# Designing a minibinder against an AsnC family transcriptional regulator

The target was an AsnC family transcriptional regulator from Actinomycetes.

Target sequence: MSGLDELDVALLNALQGHPRAGHLELSRLTGVARATVQSRIEKMESAGVITGYGPDIDLHAAGYTVQAFVTLEIAQGALHEVRDVLERHPAVLDAFATTGTGDVLCRMAARNQEELQEALLEVTRSPHIARSTSVVVLSTVVEPRTLPLLATHARGGGRAPAYRDGKSSRRQG

Starting binder: DNEIFEWLRQAIRDMYAELEARYDEEDIRQMILIIDRKDDGDIVTKTVTLNVKVTDDAVTYTASRSFVKN

The predicted pose of the binder on its target:
């Protein structure tokens, strides 16, 4: 898996914009034969680049209007135990082991402040968590996304250039 | 756990009452909740601290309490 080429990124963009598109519609959108579309999609799936197909969900619109970033300091050697606690708690959206002053950074969401408090207390019942520091999110400045990054470094000149316009011609340093 | 939850609920209510007397809600810049566990062998103490900033440079409201847990 040495990187995505321009067709790979074009297929990902087409799927983002047309999430219910089958291989035929993707073929029309990208200008590439149907069999090639199928082969590239299957390749990205088997390599783990495409991990799944699901709706994008806005938690705020679904009623979960309170979010917090939570930094956890954990006991030495306790990452496995803390992972189990976090993975089981439905208010935990994601969690990362980090460098720096904290051991684990996670995001939590709840329908209101009282539910967030309860979730924090449930998580911190674990004796493996020495300290939690939570900072309430005021607003989302940039929504989670991946495609702008992938488009920046797509390899040009590999194959399937049928709809390459604009992206790779201006990156001279 | 119920004891900590009820104290924290009241602390947040007290914080809003105090801050709304002096500031608009839009002036709240940050709300930080810290839960710190200290294990002394036989005794576990949890300290819960609520810090609220109304300006970028200062904590303008603090409430904190320690709870002994077994």
């Amino acid at each position: 898996m040495s990187g995505l080429d321009e067709l790979d990124v074009a297929l990902l963009n087409a799927l983002q914009g047309h999430p219910r598109a089958g291989h035929l519609e993707l073929s029309r959108l990208t200008g590439v034969a149907r069999a090639t579309v199928q082969s590239r999609i299957e390749k990205m799936e088997s390599a783990g680049v495409i991990t799944g197909y699901g709706p994008d969900i806005d938690l705020h619109a679904a009623g979960y209007t309170v979010q917090a970033f939570v930094t956890l300091e954990i006991a030495q050697g306790a990452l496995h135990e803390v992972r189990d606690v976090l993975e089981r708690h439905p208010a935990v959206l994601d969690a990362f082991a980090t460098t720096g002053t904290g051991d684990v950074l996670c995001r939590m969401a709840a329908r209101n402040q009282e539910e967030l408090q309860e979730a924090l207390l449930e998580v911190t019942r674990s004796p493996h968590i020495a300290r939690s520091t939570s900072v309430v999110v005021l607003s989302t400045v940039v929504e989670p996304r991946t495609l702008p990054l992938l488009a920046t470094h797509a390899r040009g000149g590999g194959r399937a250039p049928a709809y390459r316009d604009g992206k790779s011609s201006r990156r001279q340093g | 756990d119920n004891e900590i939850f009820e104290w924290l609920r009241q602390a947040i209510r007290d914080m809003y009452a105090e801050l709304e007397a002096r500031y608009d809600e839009e002036d709240i810049r940050q709300m930080i909740l810290i839960i710190d566990r200290k294990d002394d062998g036989d005794i576990v103490t949890k300290t819960v601290t609520l810090n609220v900033k109304v300006t970028d440079d200062a904590v303008t409201y603090t409430a904190s309490r320690s709870f002994v847990k077994n």

All structures and outcomes described here were predicted by computation, not measured.

## The first helix and strand

The first variant combined F5Y, I34V and D36Q. In the binder's first helix, Phe5 lay against target Glu114, Gln117, Glu118 and Leu121. In its first strand, Ile34 and Asp36 both touched target Arg131, the aspartate through a salt bridge. With these mutations in the binder, predicted affinity fell steeply. No reliable pose emerged, and although removing the salt bridge was a plausible cause, the three effects could not be separated.

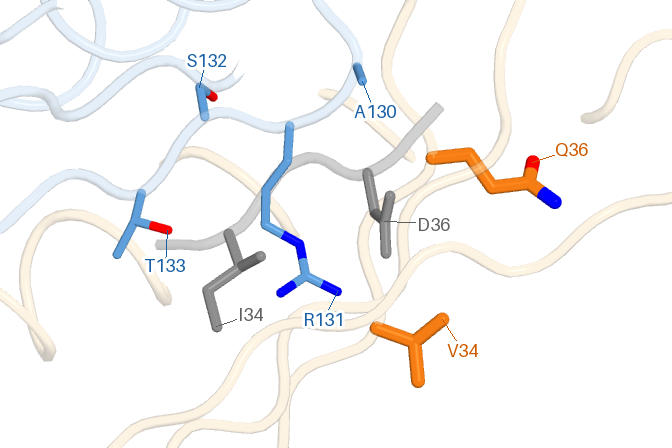
I34V and D36Q near target Arg131, with old side chains in gray, new ones in orange and target residues in blue. Here and below, any dashes link polar atoms that lie close in one sampled model; the text goes by what most predictions agree on, which may be fewer bonds.

L33Y changed a binder strand residue that hydrogen-bonded through its backbone to target Ser134. As a result, some predicted affinity was lost. The binder could not be placed with confidence, so no contacts explained why.

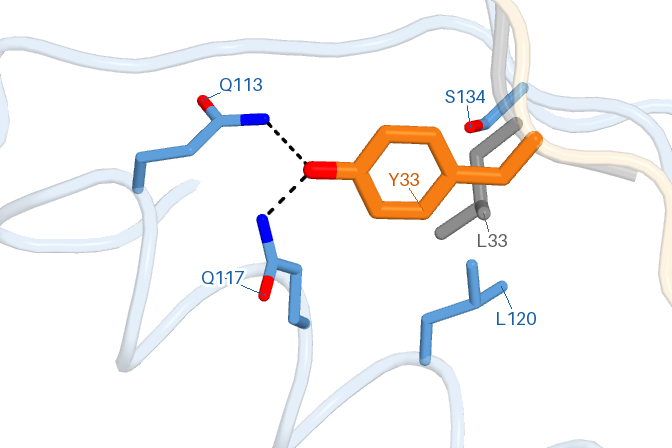
L33Y with target Gln113, Gln117, Leu120 and Ser134.

D36Y replaced the binder aspartate paired with target Arg131. This mutation strongly disfavored binding in the model. The pose was uncertain, but tyrosine, like glutamine earlier, lacks a negative charge, which suggested that the salt bridge mattered.

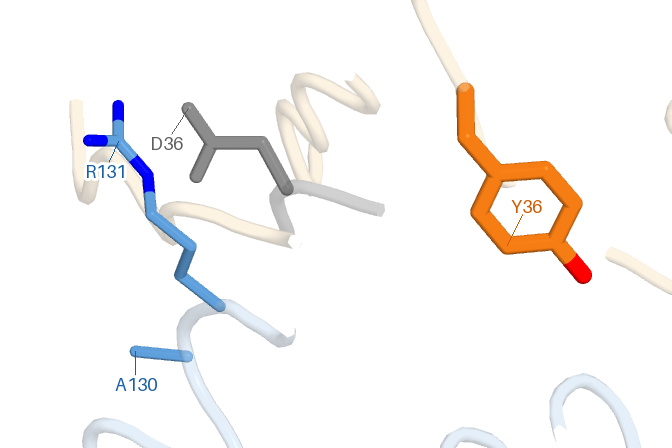
D36Y beside target Ala130 and Arg131.

L33R returned to the binder leucine opposite target Ser134. With arginine there, predicted affinity dropped sharply. There was no dependable pose, though a positive charge may have been hard to accommodate near the target's hydrophobic Leu120.

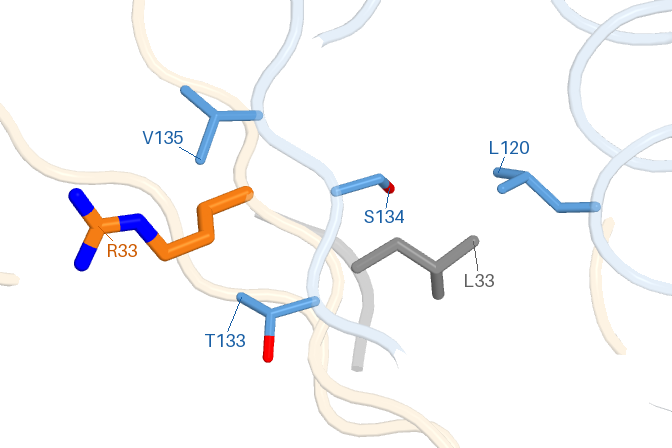
L33R near target Leu120 and Ser134.

Next came F5Y alone, adding a hydroxyl to the binder ring that rested on target Glu114, Gln117, Glu118 and Leu121. The predicted gain in affinity was large, and this variant replaced the starting design as the reference. Tyr5 hydrogen-bonded to target Glu118 and packed against Leu121 and Arg125. Its neighbors changed partners too: binder Asn2 gained a hydrogen bond to Arg125, Leu8 moved from Gln117 to Leu121, and Arg9 switched its salt bridge from Glu114 to Glu118. A ring with a polar tip probably suited this leucine ringed by charges and helped reseat the helix. The first variant's loss therefore seemed to trace to its strand mutations.

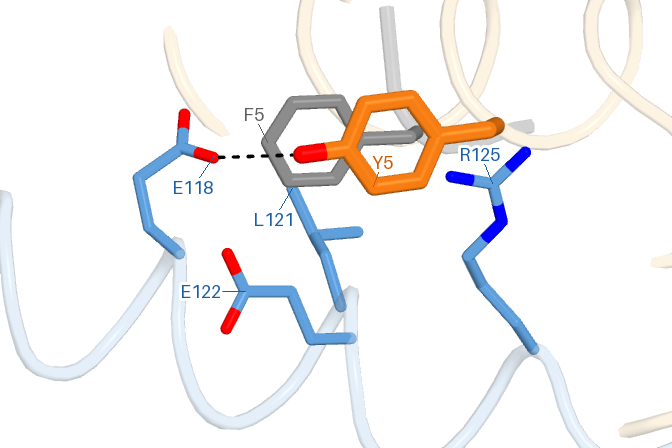
F5Y among target Glu118, Leu121, Glu122 and Arg125.

## The strand pairing and its surroundings

D1L, R29N and L33V came together. Binder Asp1 and Arg29 only grazed target Arg125 and Leu138, respectively, while Leu33 paired with Ser134. The combination disfavored predicted binding. Leu1 had no lasting contact, Asn29 still brushed Leu138, and Val33 kept the backbone bonds. These small differences did not identify a cause.

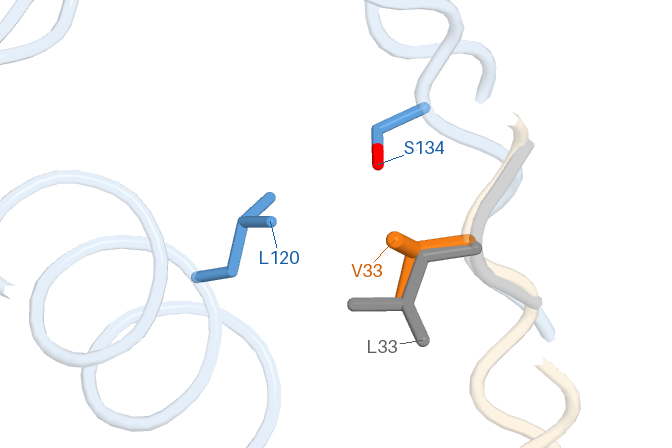
L33V near target Leu120 and Ser134.

L33Y was then tried in the Tyr5 reference, where binder Leu33 still paired with target Ser134. When tyrosine went in, predicted affinity fell a long way. Again the complex was too uncertain to supply a reason.

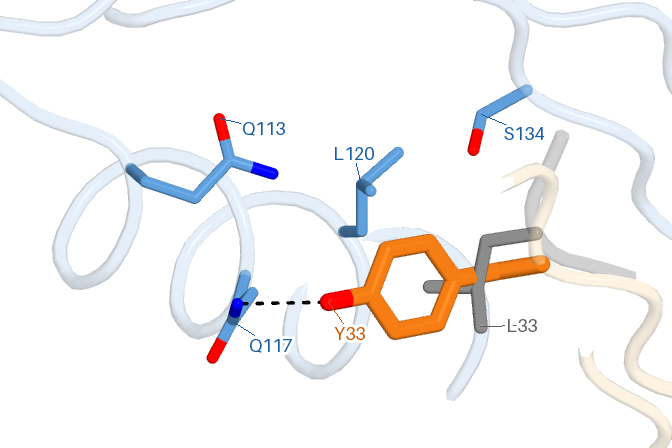
L33Y alongside target Gln113, Gln117, Leu120 and Ser134.

E6D, Y16F and M31L were all conservative. Binder Glu6 had no regular partner, Tyr16 leaned on target Gln113 and Gln117, and Met31 both packed against and backbone-bonded to Val136. Predicted affinity was neither gained nor lost, and the reference stayed. The replacements kept the same contacts, suggesting that neither the Tyr16 hydroxyl nor the Met31 sulfur was essential.

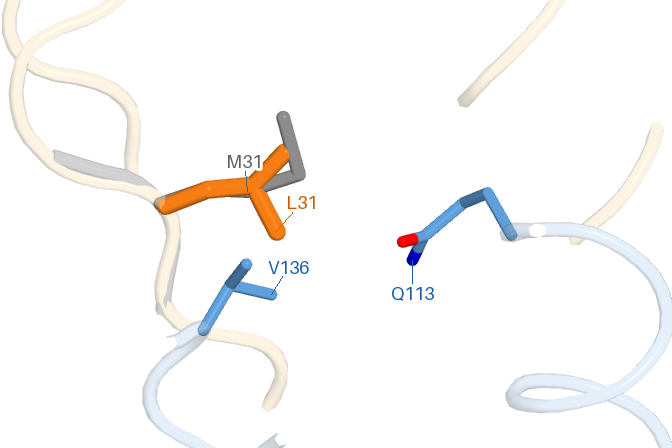
M31L near target Gln113 and Val136.

L33Q, I35T and R37Y altered three binder residues whose backbones paired with target Ser134, Ser132 and Ala130, respectively. Ile35 also touched target Thr124, and Arg37 touched Pro127. Together the mutations heavily disfavored modelled binding and left no trustworthy pose. Making two hydrophobic side chains polar may have weakened the packing beside the paired strands, but no single mutation could be blamed.

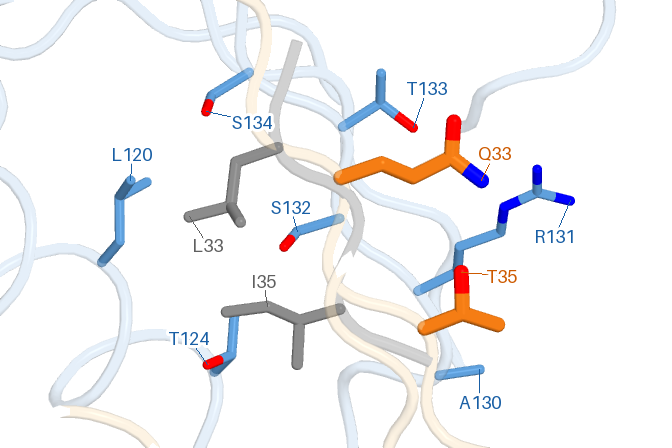
L33Q and I35T near target Leu120, Thr124, Ser132 and Ser134.

## Around target Leu121 and Arg125

L8F enlarged a binder helix residue resting on target Leu121. With phenylalanine in place, predicted affinity held, and the reference was unchanged. Phe8 still touched Leu121, while binder Arg9 gained packing against Glu118 and Ile35 against Leu120. However, Tyr5 lost its hydrogen bond to Glu118, and Met31 let go of Val136. The gains and losses may have cancelled.

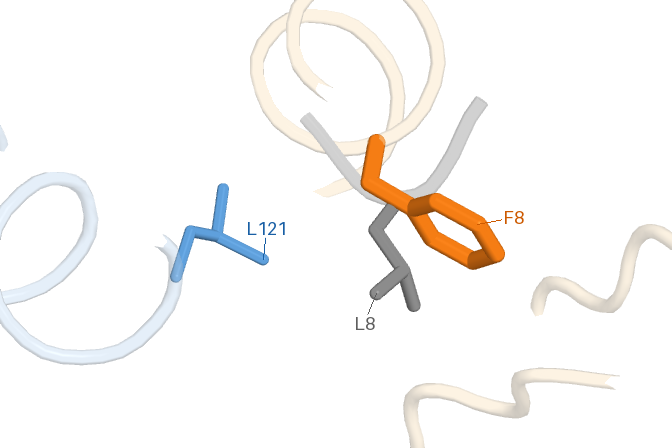
L8F against target Leu121.

N2L replaced the binder asparagine that hydrogen-bonded to target Arg125. As a result, much predicted affinity was lost. Leu2 scarcely reached the arginine, and binder Ile12 and Met31 lost contact with Gln117 and Val136. New hydrogen bonds from binder Arg37 to the target backbone at Thr124 and Arg125 did not compensate. Position 2 probably needed a side-chain oxygen to accept a hydrogen bond from the arginine.

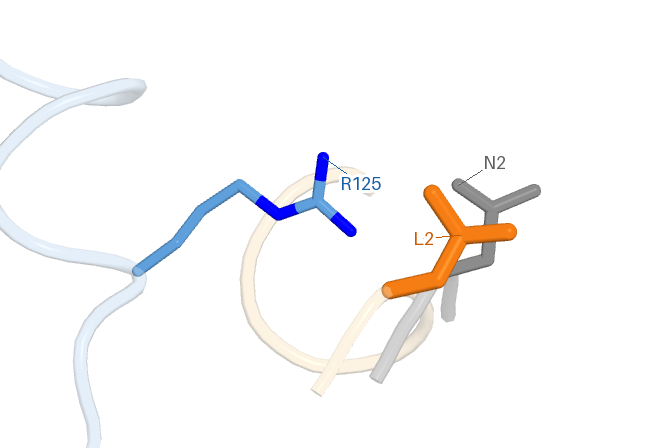
N2L beside target Arg125.

## Where helix and strand contacts meet

N2D, M31I and L33Y changed the binder residues engaging target Arg125, Val136 and Ser134, respectively. This combination favored predicted binding and became the reference. Asp2 turned the hydrogen bond with Arg125 into a salt bridge, and Ile31 kept both kinds of contact with Val136. Tyr33 retained backbone pairing with Ser134, packed against Gln117, Leu120, Ser134 and Val136, and hydrogen-bonded to Gln113 and Gln117. Binder Tyr16, meanwhile, lost contact with Gln117.

The tyrosine thus spanned the target's strand and helix, offering a ring to the hydrophobic residues and a hydroxyl to the glutamines. Yet L33Y alone had twice lowered predicted affinity. Its fit apparently depended on one or both companion mutations, and none of the three could take the credit alone.

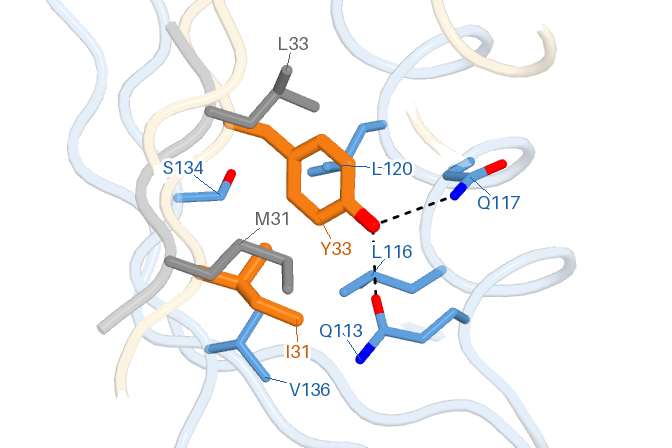
L33Y and M31I among target Gln113, Gln117, Leu120, Ser134 and Val136.

## The flanks of the interface

I34W put a bulky ring in place of the binder isoleucine lying against target Arg131. With this mutation, predicted affinity fell. Trp34 touched Thr133 instead, and binder Tyr16 regained Gln117. Leaving Arg131 may have been the cost, perhaps compounded by losing a beta-branched residue well suited to a strand.

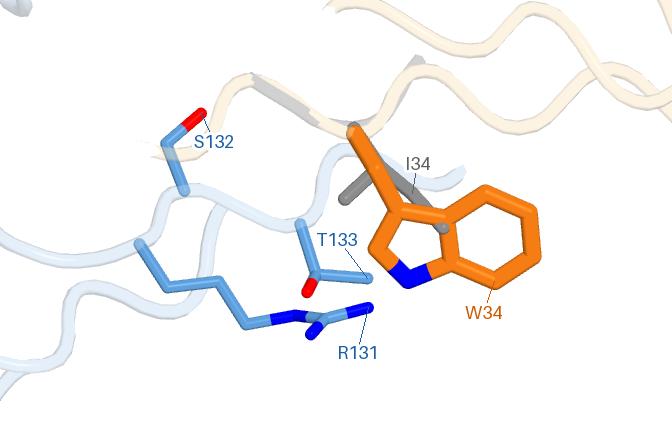
I34W near target Arg131, Ser132 and Thr133.

I12V shortened a binder helix residue touching target Gln117 and Leu121. Predicted affinity changed little, so the reference stood. Val12 reached only Gln117, while binder Tyr5 lost its hydrogen bond to Glu118 and Tyr33 its packing against Ser134. Each contact seemed dispensable, so Tyr5 probably contributed more than that one hydrogen bond.

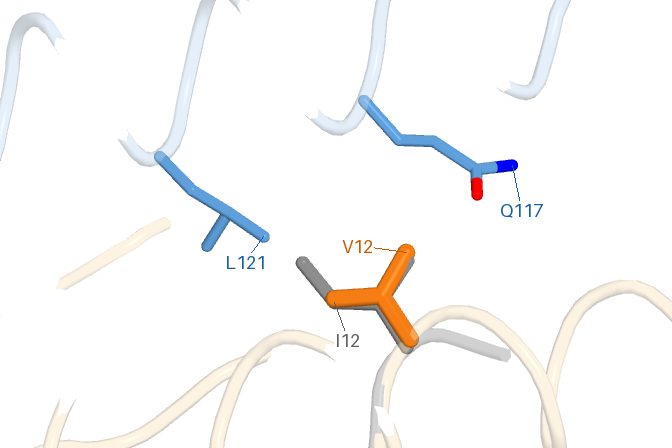
I12V near target Gln117 and Leu121.

D1S removed the binder's N-terminal aspartate, which in this reference formed a salt bridge with target Arg125. The mutation had a neutral influence on predicted binding and was not kept. Ser1 made only glancing contact, but binder Asp2 presumably sufficed to satisfy the arginine.

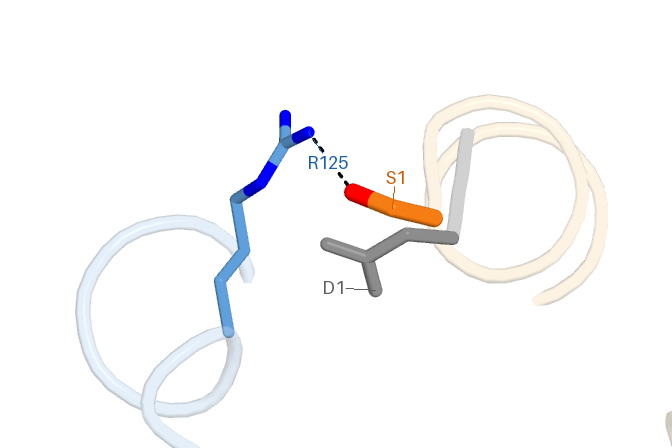
D1S beside target Arg125.

## What the target wants from a binder

The best design carried N2D, F5Y, M31I and L33Y. It had a confidently modelled interface and was predicted to bind far better than the start.

Final binder: DDEIYEWLRQAIRDMYAELEARYDEEDIRQIIYIIDRKDDGDIVTKTVTLNVKVTDDAVTYTASRSFVKN

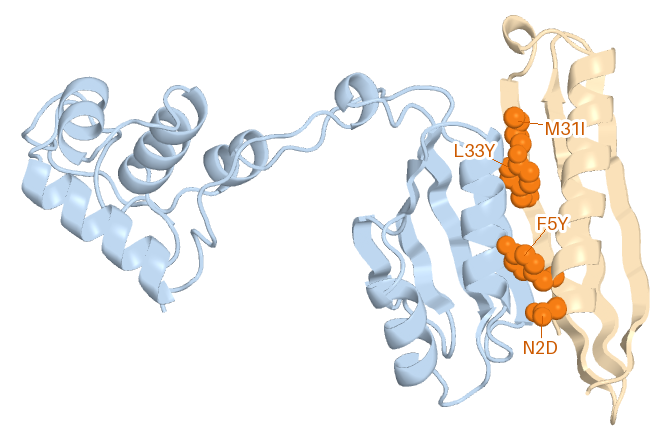
The final complex, with the target in pale blue, the binder in pale orange and the mutated side chains as orange spheres.

The predictions favored a binder strand paired through positions 31, 33, 35 and 37 with target Val136, Ser134, Ser132 and Ala130. That strand did best with an aliphatic residue at 31, isoleucines at 34 and 35, and an aspartate at 36 facing target Arg131. Tyrosine at 33 was favored only alongside Asp2 and Ile31.

On the binder helix, the models favored tyrosine at 5 and hydrophobic residues at 8 and 12, with some latitude in size, around target Leu121. Complementary charges bordered this patch, with binder Asp2 meeting target Arg125, and binder Arg9 and Arg13 facing target Glu118 and Glu114.

The predictions argued against a hydrophobic residue at 2, arginine at 33, tryptophan at 34 and giving up the acid at 36. Less certainly, they also argued against making positions 33 and 35 polar together.